The target is a bacterial DUF427 domain-containing protein, or possibly one domain of it. The site is a stretch of strands together with the loops around them. Structures and binding outcomes here are all predictions from modeling, with nothing measured.

The target sequence: MAPHGHRSPESVWDYPRPPATEPDERLVVVEWAGTRIAETTRALRVLETSHPPVFYLPPDDVRTDLLRPTTERSWCEWKGPAVYWDLAAGTDVSPSAAWSYPEPVPAYAPLAGYVAFYPTRVDRCTVDGEPVTAQAGDFYGGWITAEIRGPFKGGPGTRGW

The starting minibinder, 81 residues long: QRPELSPREEMEMFEEFMEMAREMGFSEEDARKLFGRFMNRNFGIRPHFDGFDFPFDDEEMERLLERAYRRFSEQIERVRR

Predicted structure:
Amino acid sequence: MAPHGHRSPESVWDYPRPPATEPDERLVVVEWAGTRIAETTRALRVLETSHPPVFYLPPDDVRTDLLRPTTERSWCEWKGPAVYWDLAAGTDVSPSAAWSYPEPVPAYAPLAGYVAFYPTRVDRCTVDGEPVTAQAGDFYGGWITAEIRGPFKGGPGTRGW
Amino acid sequence: QRPELSPREEMEMFEEFMEMAREMGFSEEDARKLFGRFMNRNFGIRPHFDGFDFPFDDEEMERLLERAYRRFSEQIERVRR
Repeated sequence: MAPHGHRSPESVWDYPRPPATEPDERLVVVEWAGTRIAETTRALRVLETSHPPVFYLPPDDVRTDLLRPTTERSWCEWKGPAVYWDLAAGTDVSPSAAWSYPEPVPAYAPLAGYVAFYPTRVDRCTVDGEPVTAQAGDFYGGWITAEIRGPFKGGPGTRGW
Repeated sequence: QRPELSPREEMEMFEEFMEMAREMGFSEEDARKLFGRFMNRNFGIRPHFDGFDFPFDDEEMERLLERAYRRFSEQIERVRR
């Protein structure tokens, strides 16, 4: 039996809008600057039409001592106010590598304080050992693994999706 | 140094804005998008993920944005100074 490599396909076009939040018990690992900066089996996956899933990680399972607050803000029509974090360790810095919703809209209260990482701004993200491919687009942080089927919002010509 | 909007303040403004929009007959979906435009226009807070173009614009939409501008004028002036 091959539990990691045999998940049923998921079309992002079957995901709901408004976005759904669901637990994901797979082992999620984030590596940056020679260390594991997150490791958890308690992620929450957010699923929204046209997007690969975004993984939100509980802060207890993240090296939050490496996160530095920024002044960057955005507003999500579904989740509310987002804040952004740099990663910093010694002389290594990754600007705006992560974000959180400290005060999410009540429907997304389980996400409060959870940390999401842009795969392009860390060294490696894995889900049960499978390397993640980043969603295209500077603003999007979706995690693509083999079972996730597009086409995905974020590439050229996908505005409005 | 002037205080910036906190996430808590943003949520409080959202709740009031949504009530204003409901009273004026907007759908919840339209009101959510209009709040994002309000925040970008008045505070420079970008939309998370969606730089979509809103269609310009019926007068009811502008009436809501104007009402919200008046209601949150203290917050707007605080951030702009």

The binder's helices surround target W75 with E10, M11, F14 and F35, while a binder loop carrying I45, R46 and H48 runs alongside the same strand. Each mutant is made from the working design, the best so far, which at first is this starting sequence.

Does L5A/F35V/D50N improve binding to the target? No, it is predicted to be a large regression. Binder F35 lies against target W75, and valine may be too short to reach it. Binder D50 sits near the like-charged target E77 but pairs with K153, so asparagine would remove both a repulsion and an attraction. Binder L5 only grazes target R73. The mutant cannot be placed reliably, so these explanations are inferences.

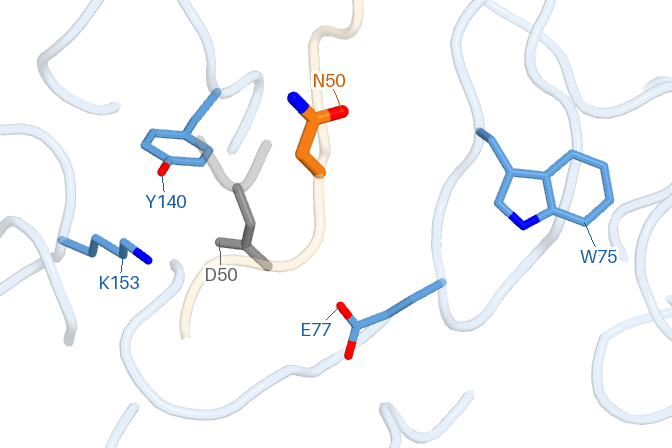
D50N near target W75, E77, Y140 and K153, with the old side chain gray, the new one orange and target residues blue. Throughout, dashed lines are the polar contacts of just the one model drawn; the text follows the consensus of the predictions, so the two can differ.

Is binding better after S6G/E10K/R32M/D50S, or not? Not better: it is predicted to be far worse, with no dependable bound structure. Binder R32 hydrogen-bonds to the backbone of target E77, which a methionine side chain cannot do. E10K reverses a charge beside target W75 and P81. Either could matter, as could losing the D50 salt bridge or loosening the chain with glycine.

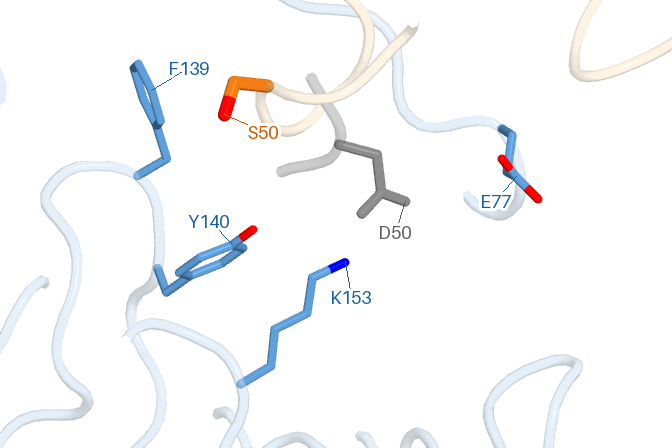
D50S, laid onto the earlier pose, with target E77, F139, Y140 and K153.

What's the likely effect of S6D/P7F/D53E? A predicted loss in binding. Binder F7 keeps proline's contacts with target P81, P102 and E103 and adds R73 and V83. However, binder E10 leaves target W75 and P81, and binder R8 loses its salt bridge to E103, so the larger ring may displace its own helix. Binder D6 makes no lasting contact, and E53 keeps the pairing with target R159.

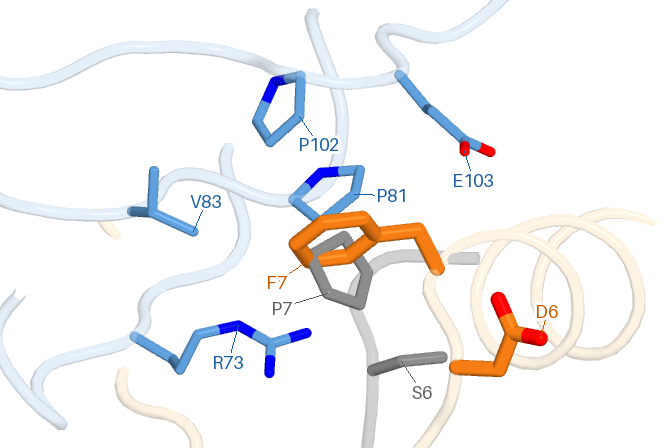
P7F and S6D with target R73, P81, V83, P102 and E103.

Does M11F/I45M/R46L leave affinity intact? No, predicted affinity drops sharply, and the binder's placement becomes uncertain. Binder R46 pairs with target E72 and hydrogen-bonds to Y84, and leucine's side chain can do neither. The other swaps reshape two side chains touching target W75, so the cause may be shared.

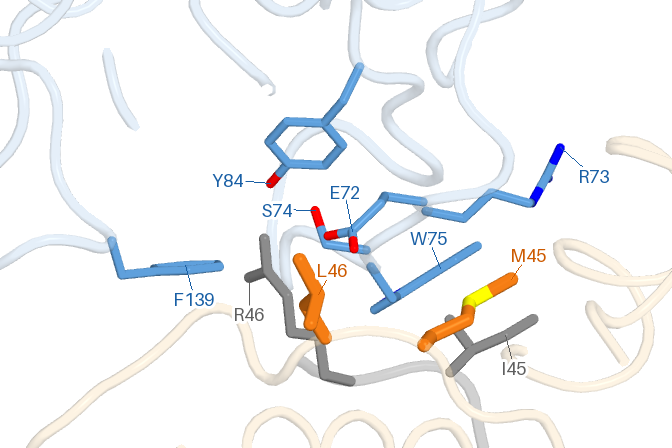
R46L and I45M with target E72, R73, S74, W75, Y84 and F139.

Is L5A/P7N/R46K an improvement? No, modeled binding is far weaker, with no clear docking. Lysine keeps the charge of binder R46 but lacks its flat, branched hydrogen-bonding group. Asparagine replaces the compact proline ring resting on target P81, P102 and E103. Keeping the charge is not enough in this combination.

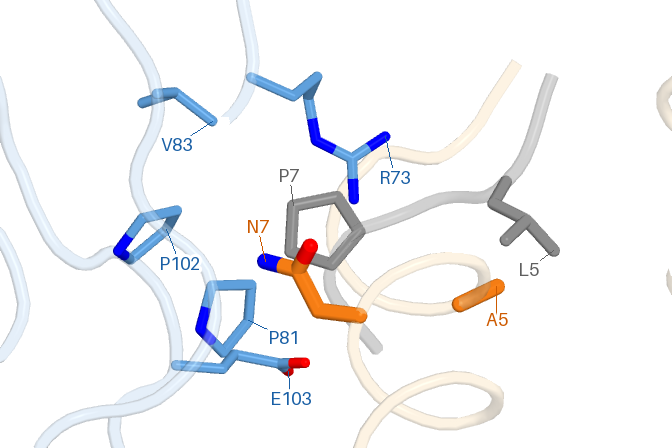
P7N and L5A with target R73, P81, V83, P102 and E103.

After R32E/F35L/P47I/F49Y, is binding better? It is predicted to be much worse, and no trustworthy complex emerges. R32E would put an acid beside target E77, a plausible repulsion, and F35L removes an aromatic partner of target W75. F49Y adds a hydroxyl to a ring lying against target F139 and Y140, while binder P47 has little contact to lose.

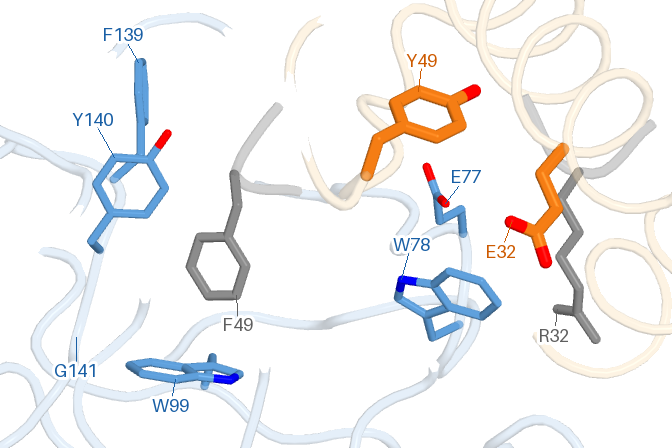
F49Y and R32E, laid onto the earlier pose, with target E77, W78, W99, F139, Y140 and G141.

What should we expect from F14R/F35W/I45Y/R46V? A large loss in predicted binding, without a reliable fit. All four original binder residues touch target W75. The swaps bring a charge and two bulkier side chains to that tryptophan, and valine cannot pair with target E72. Crowding and lost polar bonds may both contribute.

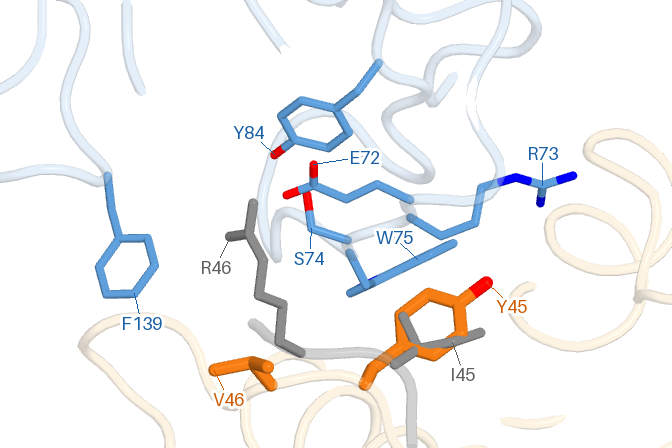
R46V and I45Y, laid onto the earlier pose, with target E72, R73, S74, W75, Y84 and F139.

Does affinity survive E10Q/I45L/R46F? No, computed affinity falls steeply, leaving the bound arrangement unresolved. The first two swaps are chemically mild, though both border target W75. Suspicion falls on R46F, whose ring cannot reproduce arginine's bonds to target E72 and Y84, but it is not tested alone.

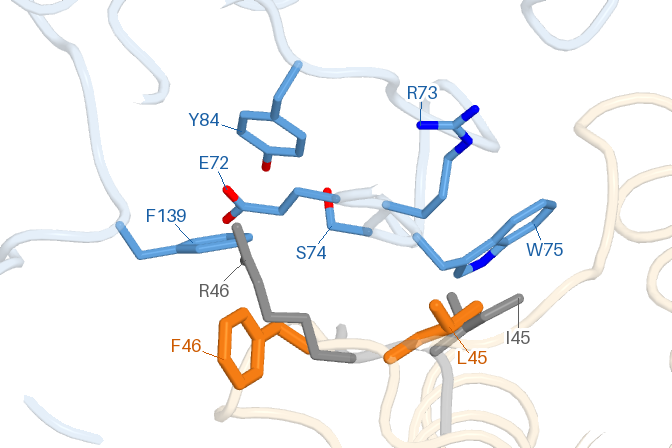
R46F and I45L with target E72, R73, S74, W75, Y84 and F139.

Does E10S/M11E/R32A represent an improvement? No, a large predicted regression, with no convincing placement. Binder M11 nestles among target W75, P81, E103 and V105, where glutamate would face nonpolar surface and another acid. Serine and alanine probably also give up the reach of binder E10 to target W75 and of R32 to target E77 and W78.

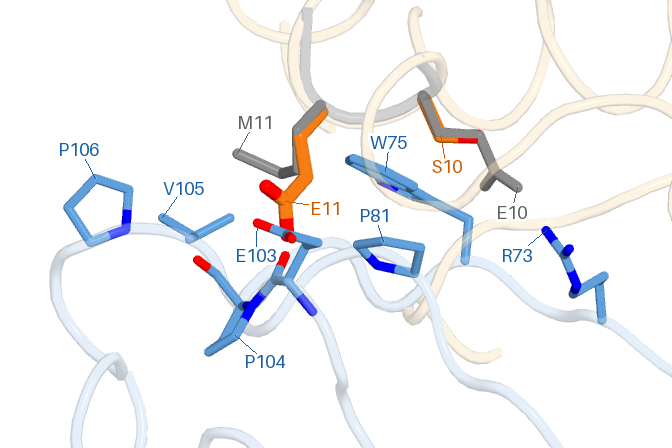
M11E and E10S, laid onto the earlier pose, with target R73, W75, P81, E103, P104, V105 and P106.

Is binding better with R8S/I45T/R46M/D50K, or not? It is far worse in the prediction, which settles on no clear complex. The swaps remove the binder's salt-bridge partners for target E103, E72 and K153, and threonine offers less nonpolar surface to the target strand. Any attraction between the new lysine and target E77 apparently fails to compensate.

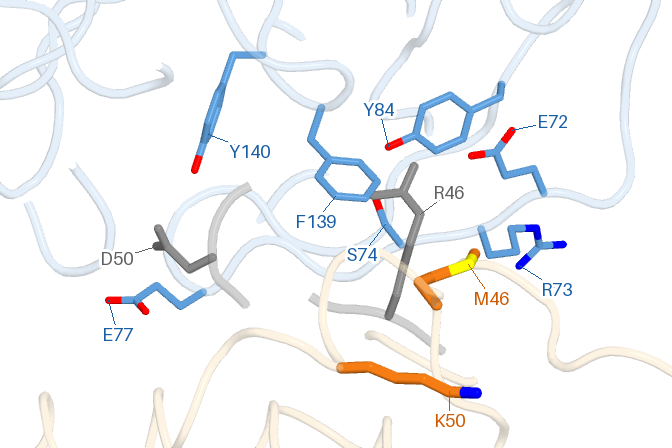
R46M and D50K, laid onto the earlier pose, with target E72, R73, S74, E77, Y84, F139 and Y140.

What's the likely result of P7K/F35K/H48F? Much weaker predicted binding and an uncertain pose. Binder H48 hydrogen-bonds to target S74, Y84 and Y101, and phenylalanine lacks the ring nitrogens for that job. The lysines also put charges where binder rings rest on target P81 and W75, so each swap is a plausible cause.

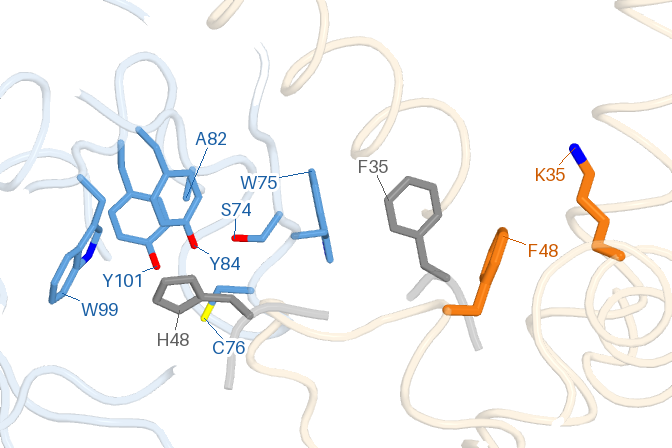
H48F and F35K, laid onto the earlier pose, with target S74, W75, C76, A82, Y84, W99 and Y101.

Does E10M/D50S/E74D leave affinity unchanged? No, predicted affinity actually increases, and this mutant becomes the working design. Binder M10 lies against target R73 as well as W75 and P81. Binder S50 trades the salt bridge to target K153 for a backbone hydrogen bond and removes a negative charge near E77. Binder D74 makes no steady contact. Elsewhere, binder E4 and P7 reach target T71 and V83 respectively, while R8 loses its salt bridge and F49 its hydrogen bond. Better packing and less repulsion may both help, although D50S also appeared in an earlier losing mutant.

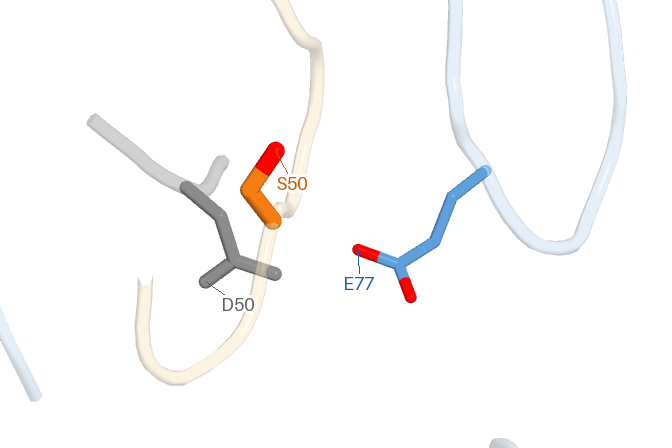
D50S beside target E77, with the old binder laid onto the new pose.

Does E4A/M10E/G51D/F52D improve on that? No, predicted binding is about the same, so the working design stays. The restored binder E10 still touches target W75 and P81 and now pairs with R73. This may offset the lost packing of binder E4 on target T71 and F52 on G160. Binder D51 finds no steady partner. Position 10 seems to accept either long side chain.

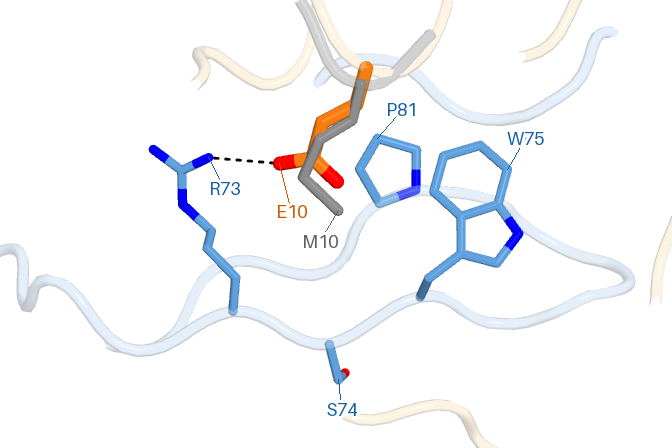
M10E with target R73, S74, W75 and P81.

Is binding better after M11R/R22E/Y69R? No, it is predicted to be worse. Binder R11 gains a salt bridge to target E103 but gives up methionine's contacts with W75, P81 and V105. Neither of the other positions steadily touches the target, which suggests that nonpolar packing at 11 is worth more than the charge pair.

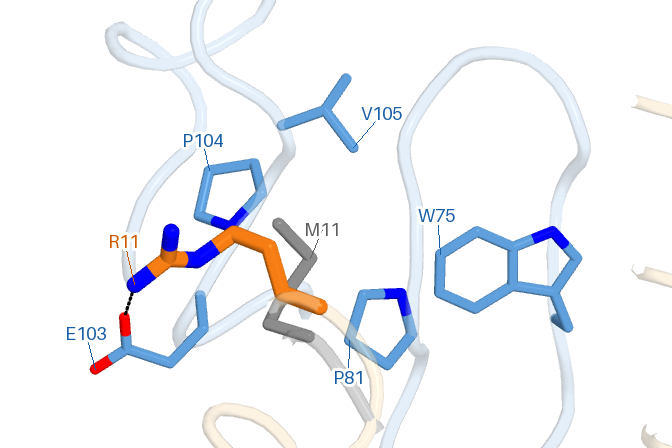
M11R with target W75, P81, E103, P104 and V105.

What's the likely effect of E4D/R32Q/I45M? A large predicted loss. Binder D4 still touches target T71, but Q32 loses arginine's hold on target E77 and W78, and M45 no longer reaches W75. Binder R46 and H48 both lose their backbone hydrogen bonds to target W75, and K33 its salt bridge to E77. The loop appears to slip from the strand, despite some new contacts elsewhere.

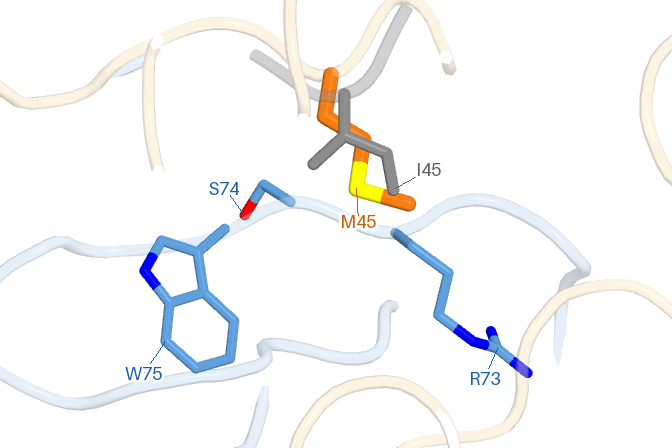
I45M with target R73, S74 and W75.

Does E4V/F14Y/P47I/F49L leave affinity where it is? No, predicted affinity rises, and all four swaps are kept. Binder V4 touches target R73 as well as T71, Y14 stays on W75, and I47 only brushes the surface. Binder F49 lay against target H51, V54, W99 and Y140, whereas L49 rests on E77 and makes a backbone hydrogen bond to K153. Binder R32 and R46 gain salt bridges to target E77 and D138, and binder H48 gains a hydrogen bond to target E48, though I45 leaves W75. A resettled loop may explain the gain, but no swap can be credited alone.

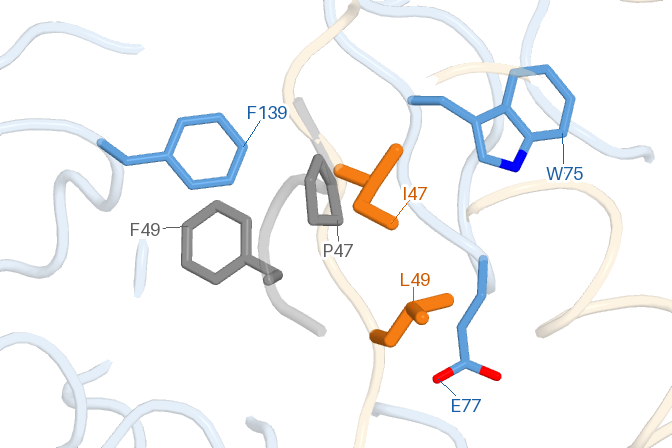
F49L and P47I with target W75, E77 and F139, the old binder laid onto the new pose.

The best design overall carries E4V/E10M/F14Y/P47I/F49L/D50S/E74D and is predicted to bind far better than the start, with a confidently modeled interface.

Its sequence: QRPVLSPREMMEMYEEFMEMAREMGFSEEDARKLFGRFMNRNFGIRIHLSGFDFPFDDEEMERLLERAYRRFSDQIERVRR

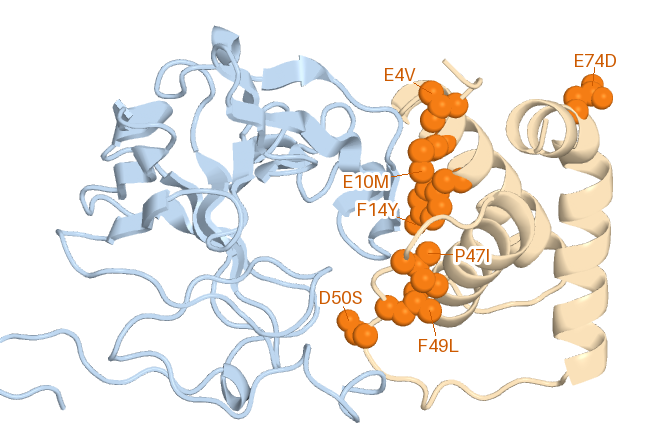
The whole final complex, with the target pale blue, the binder pale orange and side chains that differ from the start as orange spheres.

So what does this target want? The predictions favor a close, largely nonpolar fit around target W75 and P81: proline at binder position 7, a long side chain at 10, methionine at 11, and aromatic rings at 14 and 35. They favor a binder loop that keeps I45, R46 and H48, with the latter two bonding backbone to backbone with target W75 while their side chains find polar partners. Near target E77 and W78, they favor positive binder R32 and K33 and a small, neutral hydrogen-bonder such as S50, with leucine accepted at 49.

The predictions argue against a charge at binder position 11, a bulky ring at 7, and replacing R32, F35, I45, R46 or H48, even with similar residues. Because every mutant combines several swaps, these preferences are inferences about each position.